Mutating a nanobody against a Hyphomicrobiales DNA repair protein

A histidine on a β-strand marks this site, offering both its backbone and its ring to a partner, with an acidic, aromatic helix nearby. The target is a DNA repair protein from Hyphomicrobiales, possibly a single domain, and the binder is a nanobody.

Target: MKHEGYIAEVSYEDGDALMNGVVVNARGTLHFAGRDIDDLRRAFAETIDDYREWCKDRGVEPEKPYSGTLSLRIPPELHKRVAEQAAKAGESINQFIAARLADVA

Starting nanobody: QVQLVESGGGLVQPGGRLRLSCAASGFPLGGFAIQWYRQSPGTERELVAAIQFGGRSTDYGDSVKGRFTISRDNAKTTVYLEMNSLKPEDTATYYCSAFVGYETYWGRGTQVTVSS

A model of the two together, with the target as the first chain:
Amino acid sequence: MKHEGYIAEVSYEDGDALMNGVVVNARGTLHFAGRDIDDLRRAFAETIDDYREWCKDRGVEPEKPYSGTLSLRIPPELHKRVAEQAAKAGESINQFIAARLADVA
Amino acid sequence: QVQLVESGGGLVQPGGRLRLSCAASGFPLGGFAIQWYRQSPGTERELVAAIQFGGRSTDYGDSVKGRFTISRDNAKTTVYLEMNSLKPEDTATYYCSAFVGYETYWGRGTQVTVSS
Repeated sequence: MKHEGYIAEVSYEDGDALMNGVVVNARGTLHFAGRDIDDLRRAFAETIDDYREWCKDRGVEPEKPYSGTLSLRIPPELHKRVAEQAAKAGESINQFIAARLADVA
Repeated sequence: QVQLVESGGGLVQPGGRLRLSCAASGFPLGGFAIQWYRQSPGTERELVAAIQFGGRSTDYGDSVKGRFTISRDNAKTTVYLEMNSLKPEDTATYYCSAFVGYETYWGRGTQVTVSS
């Protein structure tokens, strides 16, 4: 579920009264709830807006969503080694790098 | 550690009023929706009221709509349930809850008893 660059994961178990949404691409955690998917989408948008208002009123910068895109500058010989290792693994260079970053993060 | 602590329960006569509080602590950085549920012996837990982080969007179970009001303080750390026009059917243990880190957290509950 996406709204204004934020990504939320939806959670629901059989028997729950409410569906739950959790923002996964910001430093802080935002949680919202709704009775069905349409309600949950409205709650998502509202929660983002209210969080921004809350931060503004307190003089704090709201947390911006992490896009998942970044630029790297690495030595050319390292770039070659990473590309070769990714090819050996049957992965794109992005997939290979992302997997290694997940290990150390 | 996430903690939710309910208070304000008690014994009241039909037509009476109570105010429940849910003190939330140990939450990670961010903003959270909070709900009140209730359960009588031999029944399933039922949703009573829900409030979004911002405090302006609320929801209520059909049986309490118009009689109960959920709200939260400016710091967003305490959630209240104002219960008016109480009925014997409102007798239950009342729990606050929140969904954090893909788990639902519950308080230990506070007892509300409505009887003559």

The structures and binding effects here are a prediction model's plausible guesses, and none has been measured. Numbering is sequential along each chain and follows no antibody scheme.

Initially, CDR1 pairs its backbone with target Thr29 and His31. CDR2 meets the target's Arg35 and the helix bearing Glu46, Asp50, Tyr51 and Trp54, while CDR3 covers the sheet around target Val22. Each mutant is made from the current lead, at first this starting design, and compared with it.

1. G31F and F32Y alter CDR1, where Gly31 pairs with target Thr29 and His31, and Phe32 rests against that histidine. The predicted effect is negative. Phe31 reaches target Leu30, Tyr51 and Trp54, and Tyr32 hydrogen-bonds to Thr29, but binder Ala33 loses its backbone pairing. Phe31 may compete with binder Phe53, which already occupies those aromatics.

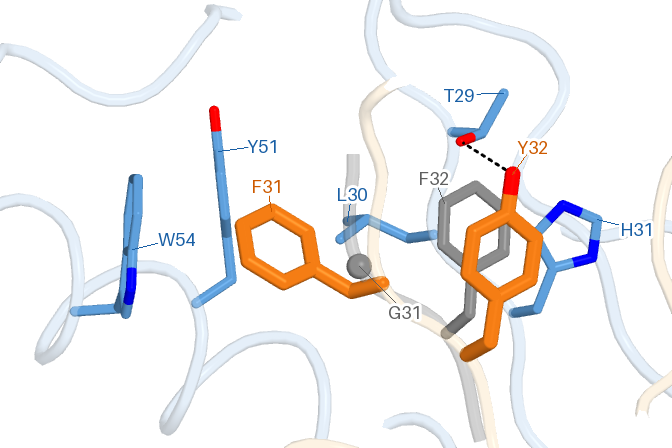
G31F and F32Y near target His31, Tyr51 and Trp54, with old side chains gray, new ones orange and target residues blue. The close-ups each come from a single predicted structure, whose polar contacts are dashed; the text follows the consensus of the predictions, so the two can differ.

2. G30S, at a glycine grazing target Thr29 and Leu30, accompanies G31F and F32Y. This mutant comes out behind in the prediction. Ser30 finds no steady partner, Phe31 touches target Leu30 and Trp54, and binder Leu29 loses its backbone bond. Crowding with binder Phe53 is again plausible.

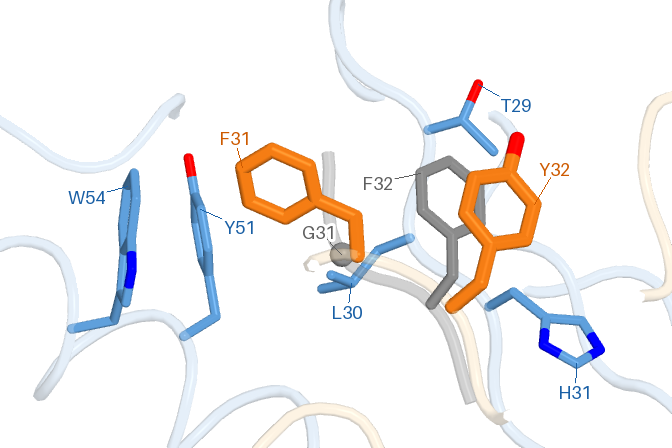
G31F and F32Y beside target Leu30, His31 and Trp54.

3. G31L changes the strand-pairing glycine, F99Y a ring covering target Ser11, Asn20 and Val22, and Y102V the hydrogen-bond partner of target Glu9. The modelled interaction gets much weaker. The nanobody cannot be placed reliably, so contacts offer no explanation.

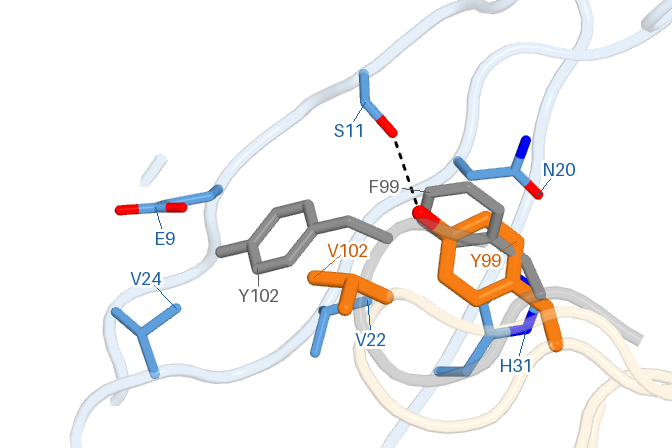
F99Y and Y102V with target Glu9, Ser11 and Val22.

4. L29T and A33L replace residues paired with target Thr29 and His31, while D59A removes a salt bridge to target Arg35. Together they are predicted to diminish binding sharply. No dependable pose emerges; leucine may be too bulky where the backbones meet.

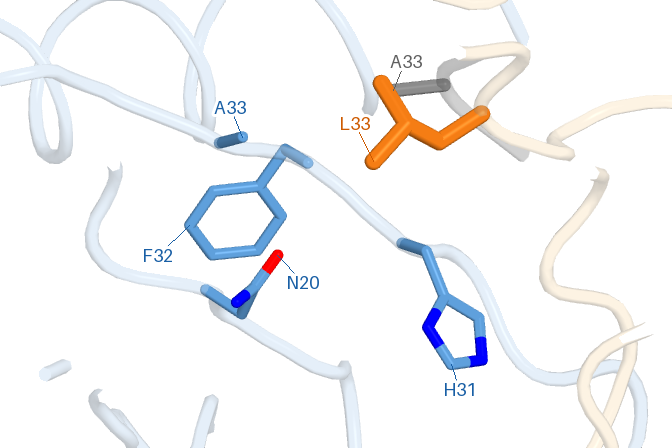
A33L near target His31, Phe32 and Ala33.

5. Q52F and R56K alter CDR2, where Gln52 bonds to the backbone of target Ala33 and Arg56 bridges target Glu46 and Asp50. The predicted effect is strongly negative, and the docking is uncertain. Phenylalanine cannot supply glutamine's hydrogen bond, and lysine may span the acids less well.

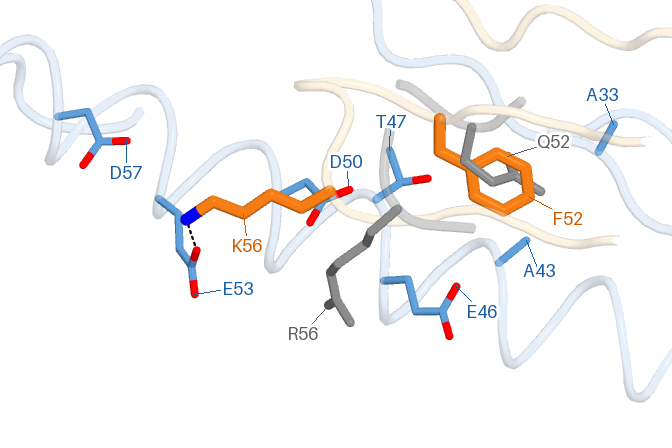
Q52F and R56K with target Ala33, Glu46 and Asp50.

6. F32H, D59N and F99L change residues touching target His31, Arg35 and the Val22 patch, respectively. Predicted binding is essentially unchanged, and the current lead stays. His32 hydrogen-bonds to target Thr29 and Asn59 to Asp39, while Leu99 contacts Asn20 and His31. These bonds may offset the lost salt bridge and packing.

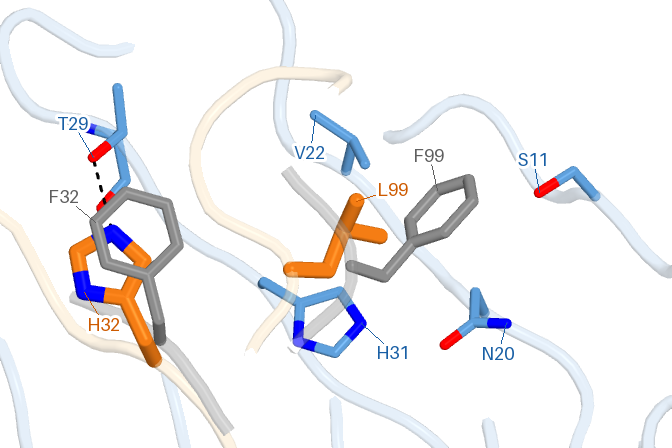
F99L and F32H near target Asn20, Thr29 and His31.

7. G30S replaces the glycine skimming target Thr29 and Leu30, and F53A removes the CDR2 ring lying against target Tyr51 and Trp54. The pair is predicted to strengthen binding and is carried forward. Neither new residue makes much contact, and CDR1's backbone bonds to Thr29 disappear. Binder Ser57 gains a backbone bond to target Glu46 as Arg56 loses its salt bridge there, so perhaps CDR2 settles more comfortably.

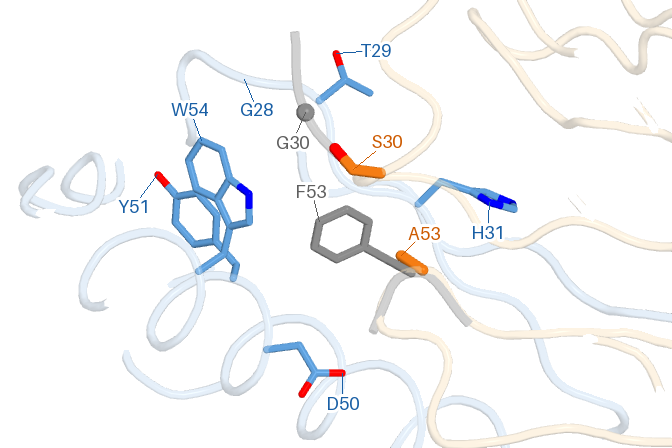
F53A and G30S with target Thr29, Tyr51 and Trp54.

8. A33H enlarges the alanine tucked against target His31 and Phe32, and Q52R replaces the glutamine bonded to target Ala33. The mutant falls far behind in the prediction, without a credible placement. Both side chains may be too large so near the target strand.

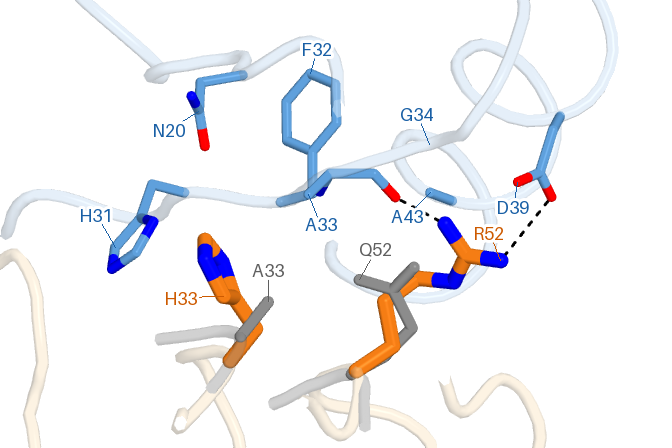
Q52R and A33H beside target His31, Phe32 and Ala33.

9. G54R replaces a CDR2 glycine brushing target Asp50, and D59Q neutralizes the partner of target Arg35. The modelled interaction weakens greatly. Arg54 meets Asp50 and Gln59 bonds to target Asp39, but the Arg35 bridge goes, along with backbone bonds from binder Ala33 and Ser57, suggesting a displaced interface.

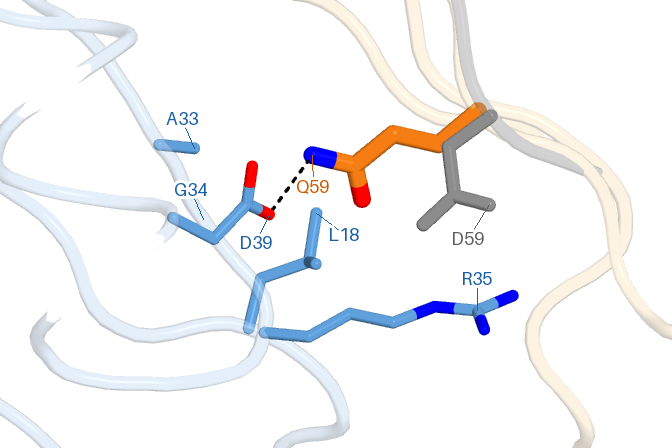
D59Q near target Arg35 and Asp39.

10. F32Y modifies the ring on target Thr29 and His31, while S57W replaces the serine bonded to target Glu46. They are predicted to weaken binding considerably. Tyr32 keeps the same contacts, whereas Trp57 merely leans on Glu46, making the lost hydrogen bonds the likelier cause.

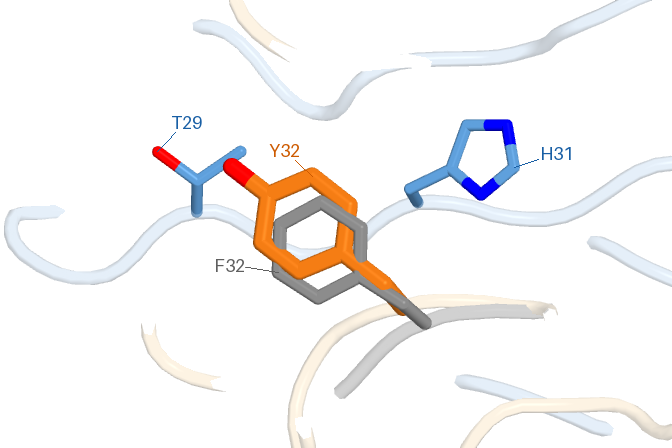
F32Y with target Thr29 and His31.

11. G31F and F32Y, both beside target His31, return with G101D, at a CDR3 position lacking steady contact. This combination is predicted to boost binding and becomes the current lead. Phe31 reaches target Leu30 and Trp54 with its backbone pairing intact, and Tyr32 packs as before. Compared with mutant 2, the absence of binder Phe53 probably leaves Phe31 room, though Asp101 could contribute despite having no steady partner.

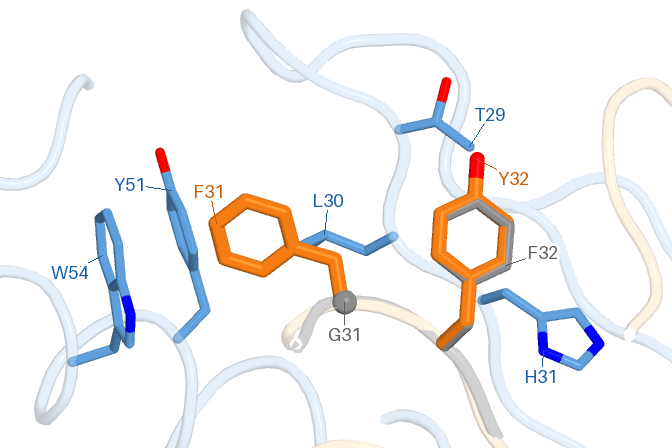
G31F and F32Y near target Leu30, Tyr51 and Trp54.

12. Y32N shrinks the ring on target Thr29 and His31, R56K alters the contact with Glu46 and Asp50, and Y102T removes the ring reaching Glu9 and Val22. The predicted effect is heavily negative. Asn32 still touches His31 and Lys56 bridges Asp50, but Thr102 seems too short to reach the target. Lost backbone bonds from binder Ala33 and Ser57 probably add to the cost.

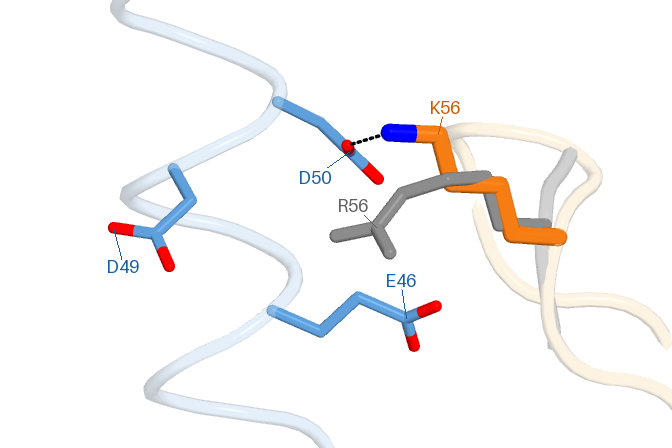
R56K with target Glu46, Asp49 and Asp50.

13. S30G reverts a serine just brushing target Trp54, and R56Y replaces the arginine bridging target Asp50. The modelled interaction becomes far weaker, with no trustworthy pose. Losing a positive charge beside the acidic helix is a plausible reason.

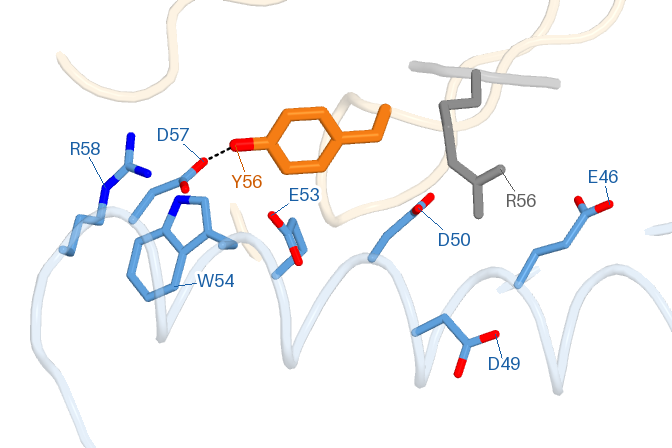
R56Y near target Glu46, Asp50 and Trp54.

14. S57N and D59E lengthen the partners of target Glu46 and Arg35. The mutant comes out behind in the prediction. Asn57 still bonds to Glu46 and Glu59 bridges Arg35, but backbone bonds from binder positions 33 and 57 are lost, as though the longer side chains hold the surfaces apart.

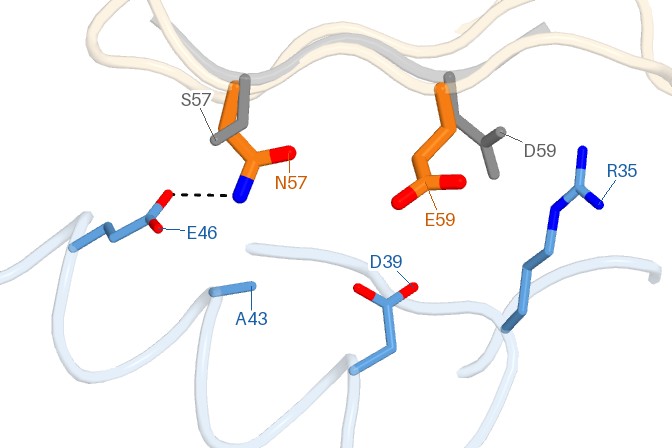
D59E and S57N with target Arg35, Asp39 and Glu46.

15. A33P changes the residue paired with target His31, I34H a neighbour without steady contact, and Y102R the tyrosine on target Glu9 and Val22. Binding is predicted to diminish greatly. Arg102 forms a salt bridge with Glu9 and Pro33 lies against the strand, but proline has no amide hydrogen, which probably explains the lost backbone pairing.

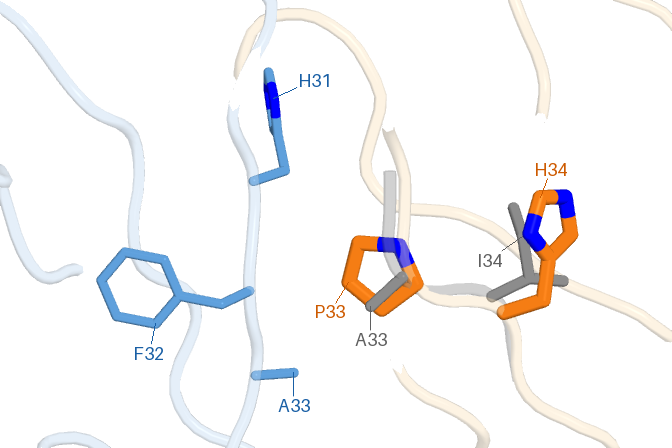
A33P and I34H beside target His31, Phe32 and Ala33.

16. G54N changes the glycine near target Asp50, F99Y adds a hydroxyl over target Ser11, and Y102F removes the one bonded to Glu9. The predicted effect is strongly negative. Asn54 and Tyr99 hydrogen-bond to Asp50 and Ser11, and Phe102 keeps target Val22. Apparently this cannot repay losing the Glu9 bond and backbone bonds from binder Ala33 and Ser57.

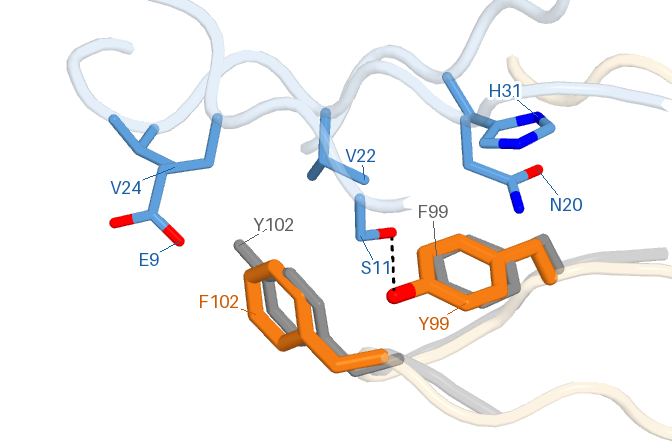
F99Y and Y102F near target Glu9, Ser11 and Val22.

17. Y32E replaces the ring on target Thr29 and His31, while R56K and S57T alter the pair holding target Glu46 and Asp50. The mutant lands far behind in the prediction. Its placement is too uncertain for contacts to say why.

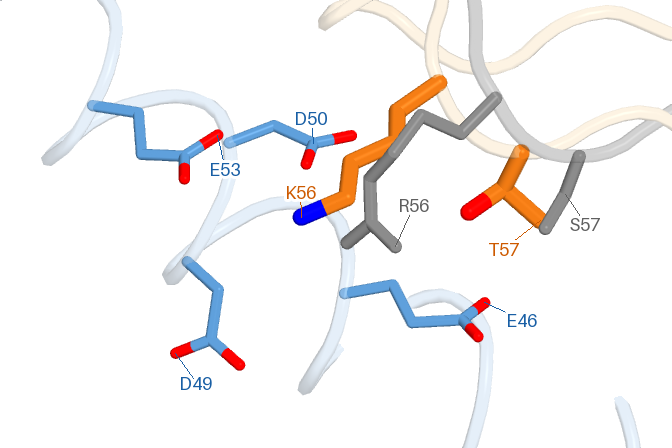
R56K and S57T with target Glu46 and Asp50.

18. A33D and Q35K introduce charges where CDR1 rests on target Phe32 and Leu18. They are predicted to weaken binding severely, and no convincing complex forms. Burying charges against hydrophobic side chains is probably costly.

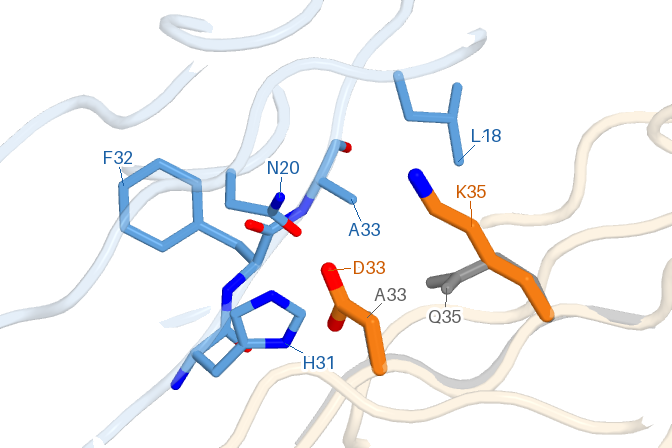
A33D and Q35K, laid onto the earlier design's pose, near target Leu18, His31 and Phe32.

19. P28I and L29F change CDR1 residues that have no steady target contact in the current lead. The modelled interaction gets stronger, and both are kept. Neither new residue engages the target, and binder Tyr37 loses touch with target Ala17, so contacts do not explain the gain. A change in loop shape might.

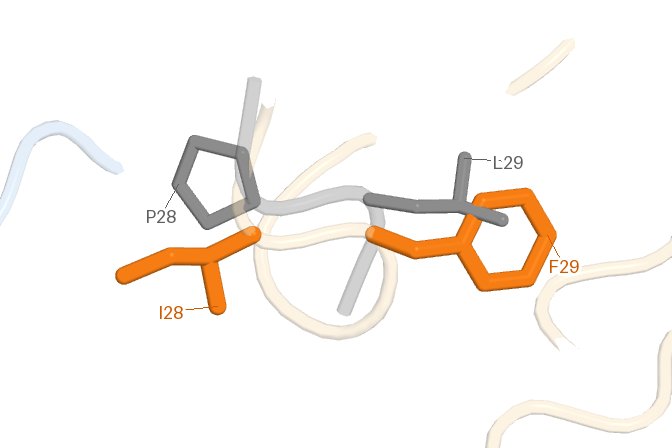
P28I and L29F, with no target residue close enough to draw.

Mutant 19 is the best design overall, predicted to bind far better than the start. It carries P28I, L29F, G30S, G31F, F32Y, F53A and G101D.

Final nanobody: QVQLVESGGGLVQPGGRLRLSCAASGFIFSFYAIQWYRQSPGTERELVAAIQAGGRSTDYGDSVKGRFTISRDNAKTTVYLEMNSLKPEDTATYYCSAFVDYETYWGRGTQVTVSS

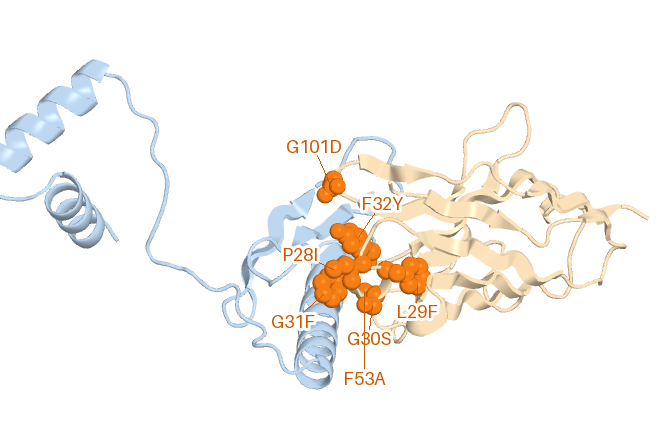
The final complex, with the target pale blue, the binder pale orange and side chains that differ from the start as orange spheres.

The predictions favor a binder whose positions 31 and 33 pair backbones with target His31, with a small alanine at 33 and a ring at 32. Phenylalanine at 31 suits the target's Leu30, Tyr51 and Trp54 patch, apparently provided binder position 53 is small. In CDR2 they favor Gln52 against the target strand, Arg56 at target Asp50 and compact Ser57 at Glu46. In CDR3, Tyr102 reaches target Glu9 beside a hydrophobic residue at 99. Binder Asp59 suits target Arg35, although asparagine is tolerated in one combination.

Because the mutations come in groups, these individual preferences remain inferences. The predictions argue against bulk, charge or proline at binder position 33, replacing Gln52, Arg56 or Tyr102, enlarging Ser57, and accepting new side-chain contacts at the expense of backbone pairing with target His31.